Side-chain swaps in an antibody Fv against a DUF4440 domain protein

The target, a DUF4440 domain-containing protein from Alphaproteobacteria: MAFEHHWKTERSFWLDGPEVCESHLAEAACMVFPAPVGILTGTAINESLAEAPRWSEVEFDEESETVSQDTVVLAYRATGQSGDDDPYTAYCSTTYVREGDAWKLLSHQQTPV

The starting Fv: VH: EVQLVQSGAEVKKPGESLKISCKGSGYTSVVYLLGWVRQMPGKGLEWMGDINTQNSITYYSEKFKVQVTISADKSISTAYLQWSSLKASDTAMYYCARFSPVRGFPIDYWGQGTLVTVSS VL: DIVMTQTPLSLSVTPGQPASISCRSSQSILPSFFGNNLHWYLQKPGQSPQLLIYEVSKRFEGVPDRFSGSGSGTDFTLKISRVEAEDVGVYYCMQSLGVTVTFGQGTKVEIK

The two are predicted to dock like this:
């Protein structure tokens, strides 16, 4: 699939957490979560994600890709599972930009369902 | 060790103003919320509101939003709860509370409480 | 606001016997990206409240394993497998989903 690499990175963000962010964040990246967390930038991104629970499984559906020059936007609905807890469901968008030979996450937003 | 140290007990008359404080120390969380919980004599716990000490964004319980002001001084890791005009019905214990931005936002640390007595 | 309703409001227990406290929410308590938003507290006589269980079922540091939590959606339960004298106090459930926080009314546990 034309965007398989980006979708693998996106799944890794959910499953592997801050390790993915260290290698894939753009310098000016931001992440937007519902209150009270809100907008995370800079080192707050990795510090906050290190404290978040690890998802044991994640399922994406309603996937959509938008491409413009050096920019790829993934839009999807995620359902995260952690042990026997109720699933977490959110509509998400993630923007990747090309920096040199690599694609970096510039923004990510979640809207819980 | 995480500590929340509140200002001392207060005895006030109706109509007077009051500002009580809660100083936090010993935690390394990047994002944290300091809040206030009221407990009237013999009653349960009531969340009043909280403030993000990094950016000063506040959230209030609808019940309390016009009755008190929550503020913070980031430079000294201190949150405040203040009344412009106390009523006898404000007599209560007031707890400072820290909400963890992880673990589902529990209150993981509580202050020792500040007893406010308002009587004529 | 989400209303949290505890039952019973008062409980007298013979030492060594089990106790169970129910907490029901007016809306589903769904996990957020940063975890489950249903927690339990104990306020012992004359003390500040203390965290017992976070994220429905996880014991806070130092909490004995006789305390357990369970539930999902709108129905949650705190259990004490064998009540001891030091367990006396008022137990509260709390939800922290979104920008509002609500406590249950409290359940007073006494030794009979």

The site was built largely from target loops. The heavy chain met target Ala35, Pro36 and Val37, plus a helix carrying Ala44, Glu47 and Glu51. Light CDR-L1 lay against a cluster of target aromatics (Trp14, Phe33, Trp55, Tyr88) and the acidic pair Asp85 and Asp86. Numbering is sequential along each chain, with no antibody scheme applied. All structures and effects on binding here are a prediction model's presumably sensible guesses, and none was measured.

Step 1. Light P31L replaced a CDR-L1 proline that rested on target Asp86. The variant was predicted to bind more weakly than the start and was dropped. It could not be placed reliably on the target, so there were no new contacts to read. The proline ring may have helped hold the loop in shape.

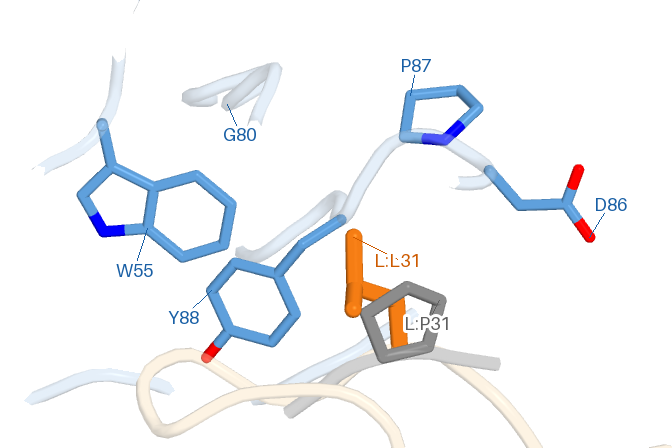
Light P31L, with the old side chain in gray, the new one in orange and target residues including Trp55, Asp86 and Tyr88 in blue. Here and below, any dashes link polar atoms that lie close in one sampled model; the description keeps to bonds found in a majority of the models.

Step 2. Light G35M added a long side chain where a CDR-L1 glycine had only grazed target Pro53. The calculation disfavored it, and the start stayed ahead. No trustworthy pose emerged, but the position may lack room or need backbone angles that suit glycine.

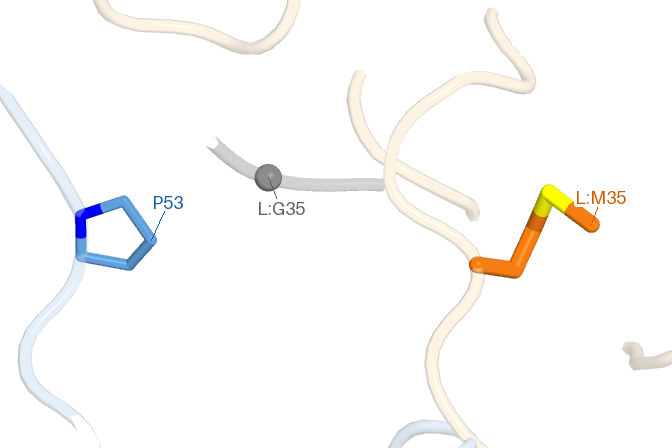
Light G35M beside target Pro53, with the variant overlaid on the earlier design's pose.

Step 3. Light I29L exchanged a CDR-L1 isoleucine, in marginal contact with target Asp86, for its isomer. It underperformed the start in silico and was set aside. Its placement was uncertain, so contacts could not explain the result. Perhaps moving the branch point disturbed the packing beneath the loop.

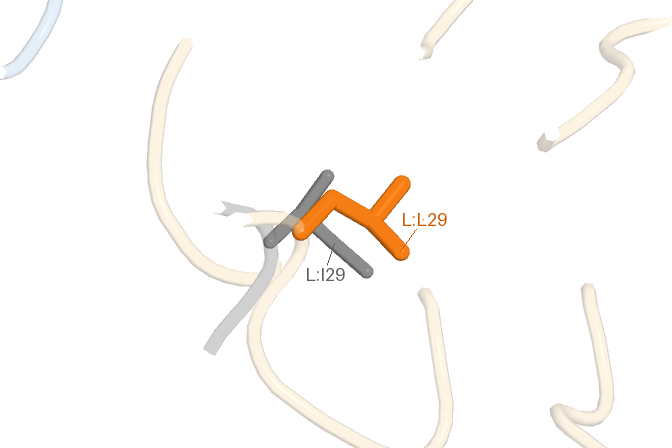
Light I29L, with no target residue near enough to be drawn.

Step 4. Light F34D put a carboxylate in place of a CDR-L1 ring lying against target Phe33, Val37, Ser48 and Ala52. The predicted effect was negative, and the start remained the best design so far. There was no dependable pose, but a charge on this mostly nonpolar patch would probably shed water without finding a partner in return.

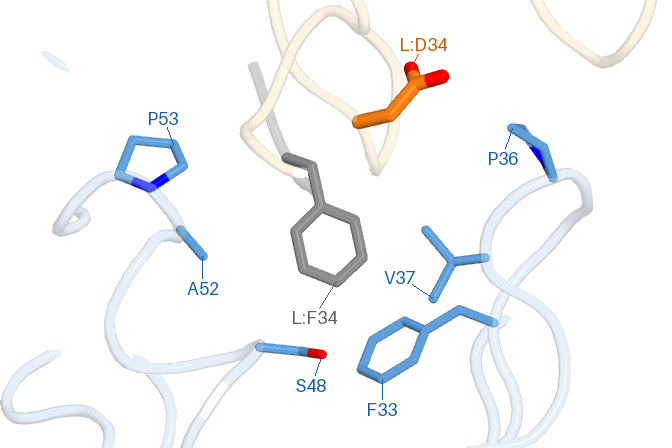
Light F34D overlaid on the earlier pose, near target Phe33, Val37, Ser48 and Ala52.

Step 5. Heavy V31L + light F34V enlarged a CDR-H1 valine that brushed target Leu40 and Ser48, and shortened that same light-chain phenylalanine. The pair was predicted to bind more weakly than the start and was not kept. The binding geometry was unresolved. Valine may be too short to cover the ring's patch, though the heavy swap could also have contributed.

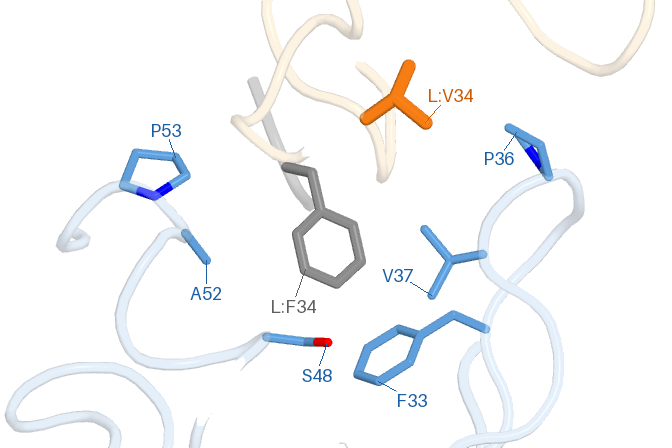
Light F34V overlaid on the earlier pose, with target Phe33, Val37, Ser48 and Ala52.

Step 6. Heavy V30T turned a methyl into a hydroxyl on a CDR-H1 residue that leaned on target Ala44 and Glu47. This variant was predicted to bind more tightly and became the best design so far. Heavy Thr30 hydrogen-bonded to target Glu47 through both side chain and backbone. Threonine likely suited the spot because it kept valine's shape while offering a donor to an acidic neighbor.

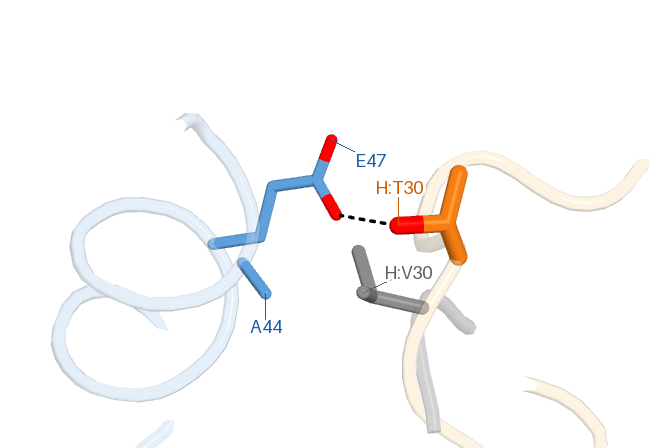
Heavy V30T next to target Ala44 and Glu47.

Step 7. Heavy Q54D altered a CDR-H2 glutamine that skimmed target Ile39, Leu40, Thr41 and Ala44. The calculation strongly disfavored it against the best design so far, so glutamine stayed. No reliable complex was obtained. A shorter, charged side chain may fit poorly beside this largely hydrophobic stretch, but the faint original contacts hardly explained so large a drop.

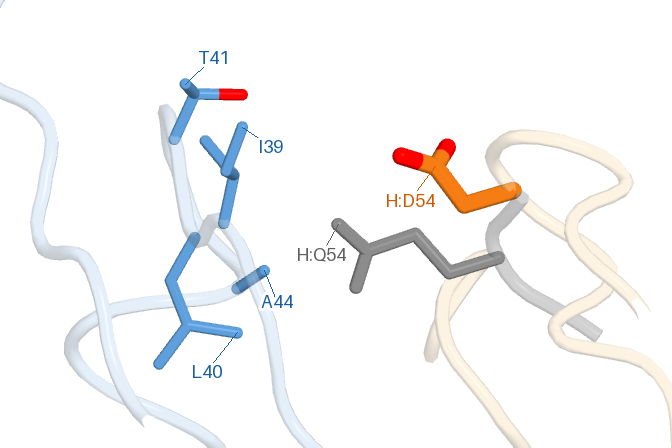
Heavy Q54D with target Ile39, Leu40, Thr41 and Ala44.

Step 8. Light P31R + light F33I changed the proline on target Asp86 and the CDR-L1 phenylalanine nestled among target Trp14, Phe33, Leu49, Trp55, Tyr88 and Gln110. The combination underperformed in silico and was dropped. Its pose was too uncertain to show whether arginine reached the acid. Lost loop rigidity, lost aromatic packing or both could have been responsible.

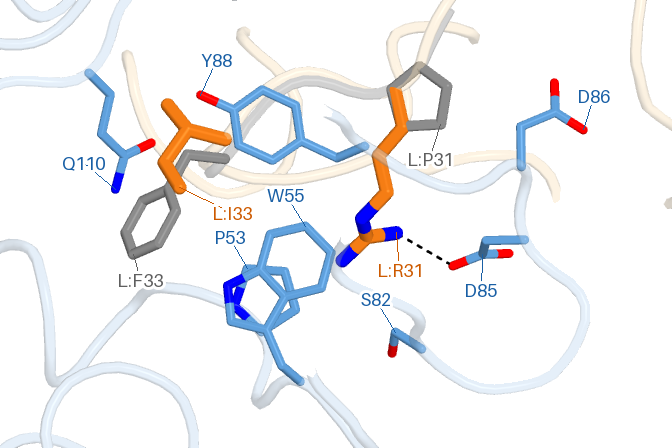
Light P31R + light F33I near target Trp55, Asp85, Asp86, Tyr88 and Gln110.

Step 9. Heavy T30R + light F34G replaced the threonine bonded to target Glu47 and the ring on target Phe33, Val37, Ser48 and Ala52. Predicted binding was much weaker, and neither swap was kept. The variant had no credible placement. Glycine presumably left the nonpolar patch bare and loosened the loop, but the arginine's share could not be separated.

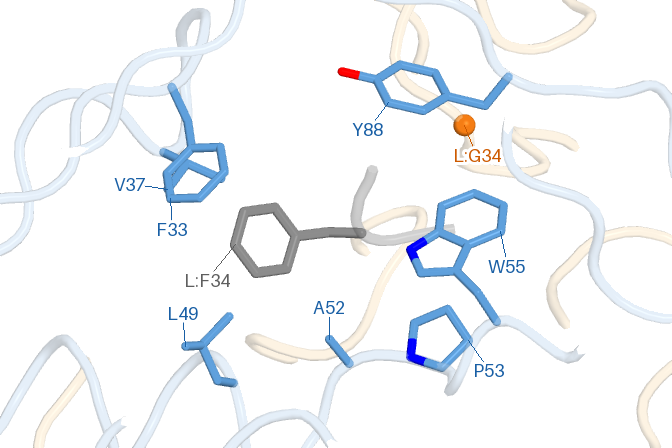
Light F34G overlaid on the earlier pose, among target residues including Phe33, Val37, Leu49 and Ala52.

Step 10. Heavy N52L put a nonpolar side chain where a CDR-H2 asparagine had hydrogen-bonded to the backbone of target Pro36. The predicted effect was about neutral, and asparagine was retained. Leucine made only glancing contact with target Pro36 and Val37. The hydrogen bond may have been worth little more than the bonds to water it displaced.

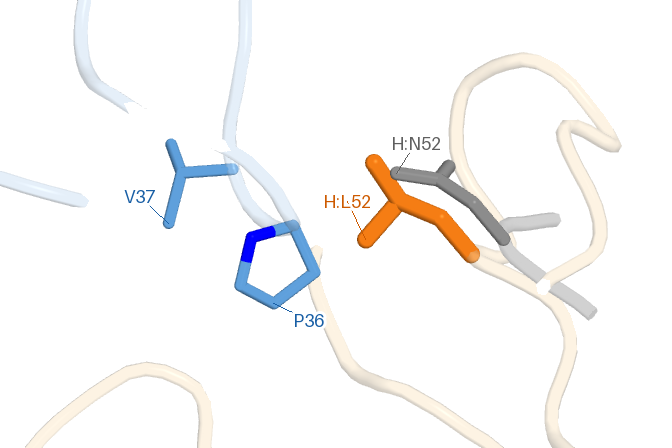
Heavy N52L beside target Pro36 and Val37.

Step 11. Heavy S100N + heavy F105R changed two CDR-H3 residues, a serine just reaching target Glu51 and a phenylalanine resting on target Pro36. The pair outperformed the Thr30 design in silico by a wide margin and became the best design so far. Heavy Asn100 hydrogen-bonded to target Glu51, while heavy Arg105 still lay on Pro36. Heavy Arg103 also gained a hydrogen bond to the Glu51 backbone, and heavy Val31 settled against target Glu47 and Ser48, although light Val99 left target Ala35. Asparagine's longer reach and arginine's positive charge on an acidic target could both have helped, but neither swap was tried alone.

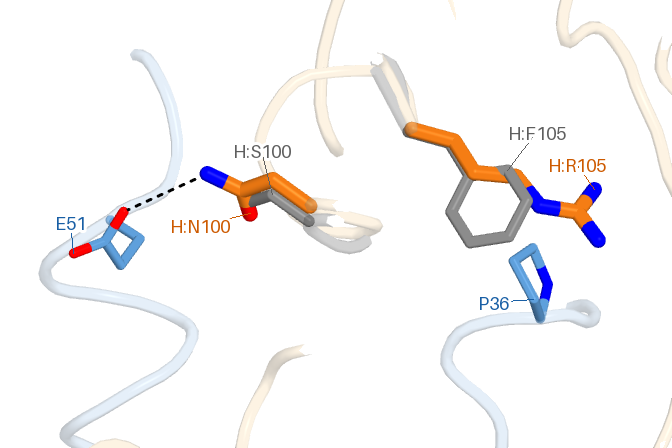
Heavy S100N + heavy F105R with target Pro36 and Glu51.

Step 12. Heavy L33F + light F34M swapped a CDR-H1 leucine on target Pro36 and the phenylalanine covering target Phe33, Val37, Ser48 and Ala52. The predicted effect was strongly negative, and the pair was discarded. Heavy Phe33 still met Pro36, but light Met34 held only target Phe33. Neighboring light Phe33 traded target Phe13, Trp14 and Trp55 for Pro34 and Val37, and light Val99 regained target Ala35. This suggested that the ring at light 34 helped seat its neighbor, although the heavy swap may have played a part.

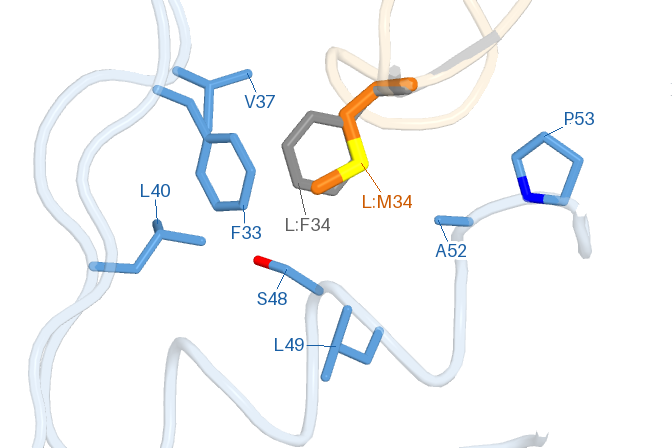
Light F34M amid target Phe33, Val37, Leu40, Ser48, Leu49 and Ala52.

Step 13. Heavy P101L replaced a CDR-H3 proline that only skirted target Pro36 and Val37. The calculation favored it, making it the best design so far. Leucine packed against both residues. Light Phe34 added target Leu40 and light Val99 returned to target Ala35, while light Phe33 lost target Phe13. The longer hydrophobic side chain probably filled space that proline had left open.

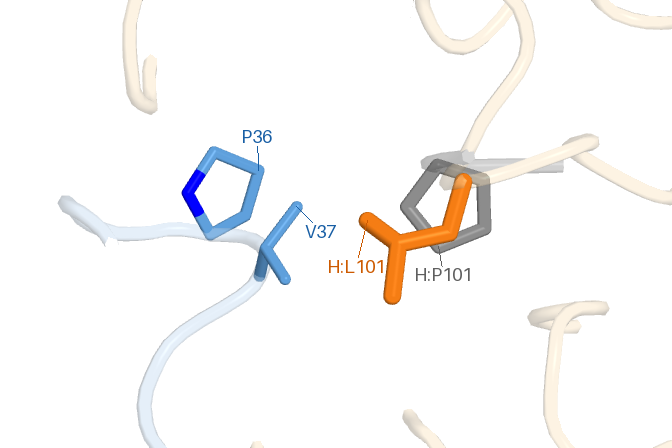
Heavy P101L alongside target Pro36 and Val37.

Step 14. Heavy S29R + light F34Q changed a CDR-H1 serine at the fringe of target Glu47 and the ring that now spanned target Phe33, Val37, Leu40, Ser48, Leu49 and Ala52. The variant was predicted to bind far more weakly and was dropped. Heavy Arg29 found no lasting partner, and light Gln34 kept only Val37. Light Phe33 again shifted from target Trp14 toward Pro34 and Val37, and heavy Asn100 lost its bond to target Glu51. A flexible amide was likely a poor substitute for the ring, though its effect was not isolated.

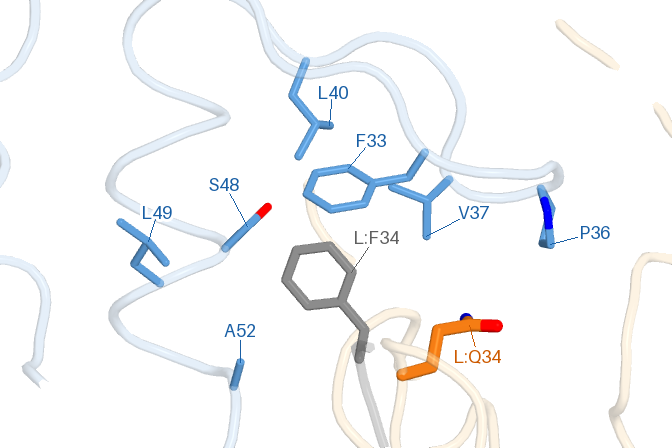
Light F34Q with target Phe33, Val37, Leu40, Ser48, Leu49 and Ala52.

Step 15. Heavy R103L + light N36R replaced a CDR-H3 arginine, which bonded to the target Glu51 backbone and lay along Glu51, Ala52 and Pro53, and a CDR-L1 asparagine hydrogen-bonded to target Asp85. The pair underperformed in silico and was not carried forward. Light Arg36 formed a salt bridge with Asp85, but heavy Leu103 touched only Pro53. Target Glu51 also lost its bond to heavy Asn100 while gaining one to heavy Ser29. The salt bridge may have been too little to offset the disruption around CDR-H3.

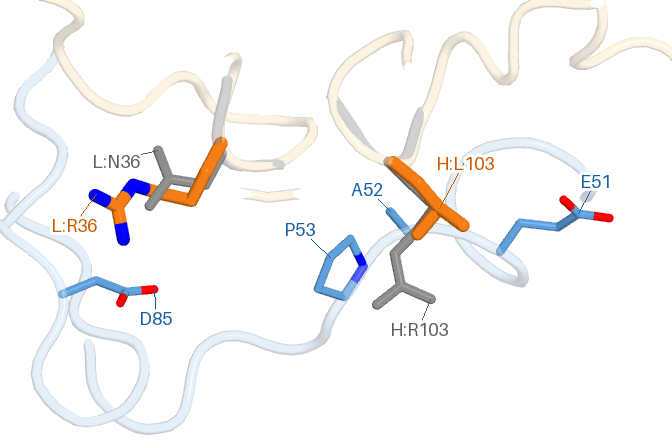
Heavy R103L + light N36R with target Glu51, Ala52, Pro53 and Asp85.

Step 16. Light F33S put a small polar side chain in place of the ring among target Trp14, Phe33, Trp55, Tyr88 and Gln110. The swap was disfavored by the calculation, so phenylalanine stayed. Serine still touched target Phe33 and hydrogen-bonded to Tyr88 and Gln110, but no longer packed against either tryptophan. The new bonds apparently did not repay the lost aromatic packing.

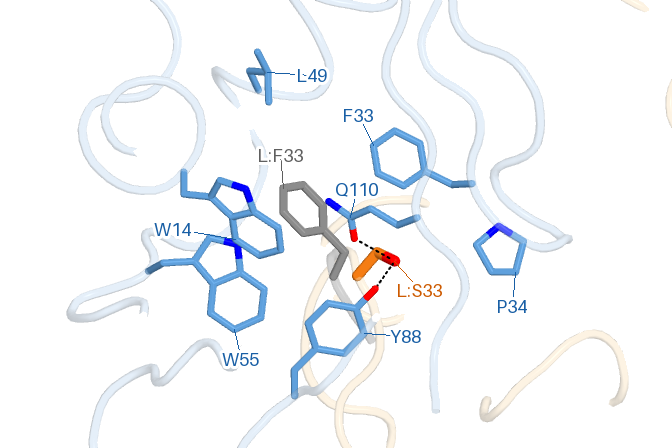
Light F33S among target Trp14, Phe33, Trp55, Tyr88 and Gln110.

Step 17. Light G35V + light N36Y enlarged the glycine near target Pro53 and the asparagine bonded to target Asp85. The predicted effect was large and negative, leaving the best design so far unchanged. Valine scarcely met Pro53, while tyrosine both bonded to and leaned on Asp85. However, light Phe33 lost target Trp14 and Trp55, and heavy Tyr59 lost target Ala35. Added bulk at either position may have pushed CDR-L1 out of its seat.

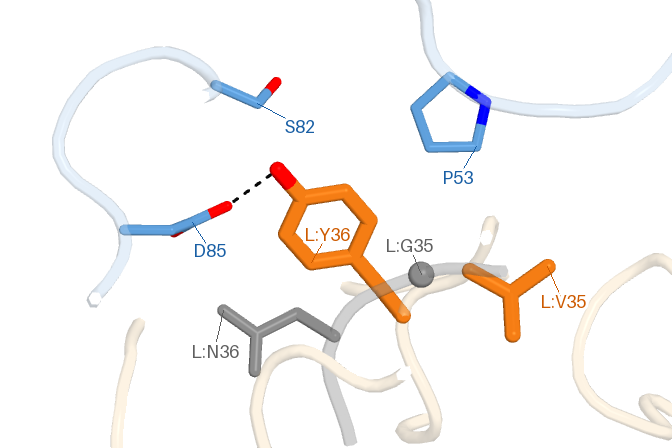
Light G35V + light N36Y near target Pro53, Ser82 and Asp85.

The overall best design came from step 13 and carried heavy V30T + S100N + P101L + F105R, with the light chain unchanged. It was predicted to bind far more tightly than the start, and its interface was modelled with confidence.

Its sequence: VH: EVQLVQSGAEVKKPGESLKISCKGSGYTSTVYLLGWVRQMPGKGLEWMGDINTQNSITYYSEKFKVQVTISADKSISTAYLQWSSLKASDTAMYYCARFNLVRGRPIDYWGQGTLVTVSS VL: DIVMTQTPLSLSVTPGQPASISCRSSQSILPSFFGNNLHWYLQKPGQSPQLLIYEVSKRFEGVPDRFSGSGSGTDFTLKISRVEAEDVGVYYCMQSLGVTVTFGQGTKVEIK

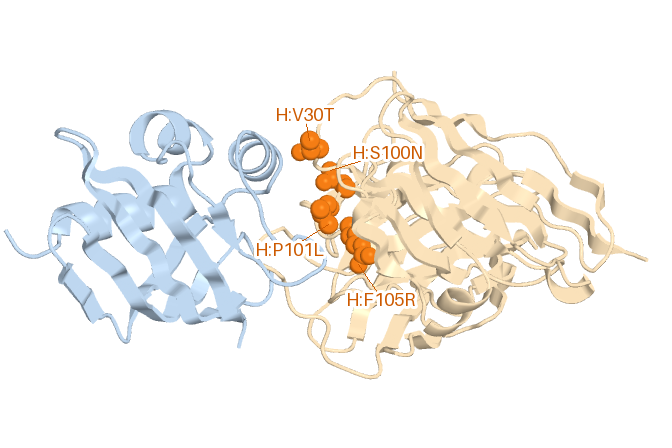
The whole final complex, with the target in pale blue, the binder in pale orange and the side chains that differ from the start as orange spheres.

On the light chain, the predictions favored two adjacent aromatic anchors: Phe33 in the target's cluster of Trp14, Phe33, Trp55 and Tyr88, and Phe34 on the patch around target Val37, Leu40 and Ala52. They also favored keeping the surrounding loop, with light Ile29, Pro31 and Gly35 in place and light Asn36 facing target Asp85, although that asparagine was only ever changed in pairs.

On the heavy chain, they favored hydrogen-bond donors toward the target's acidic helix, with Thr30 for Glu47 and both Asn100 and Arg103 for Glu51. Target Pro36 and Val37 suited a hydrophobic leucine at heavy 101, with heavy Arg105 alongside on Pro36. The evidence for heavy 100, 103 and 105 came only from paired swaps.

By these predictions, the things to avoid were nonaromatic residues at light 33 or 34, bulk at light 35 and aspartate at heavy 54. A new hydrogen bond or salt bridge was no guarantee of a predicted gain when existing packing was lost along the way.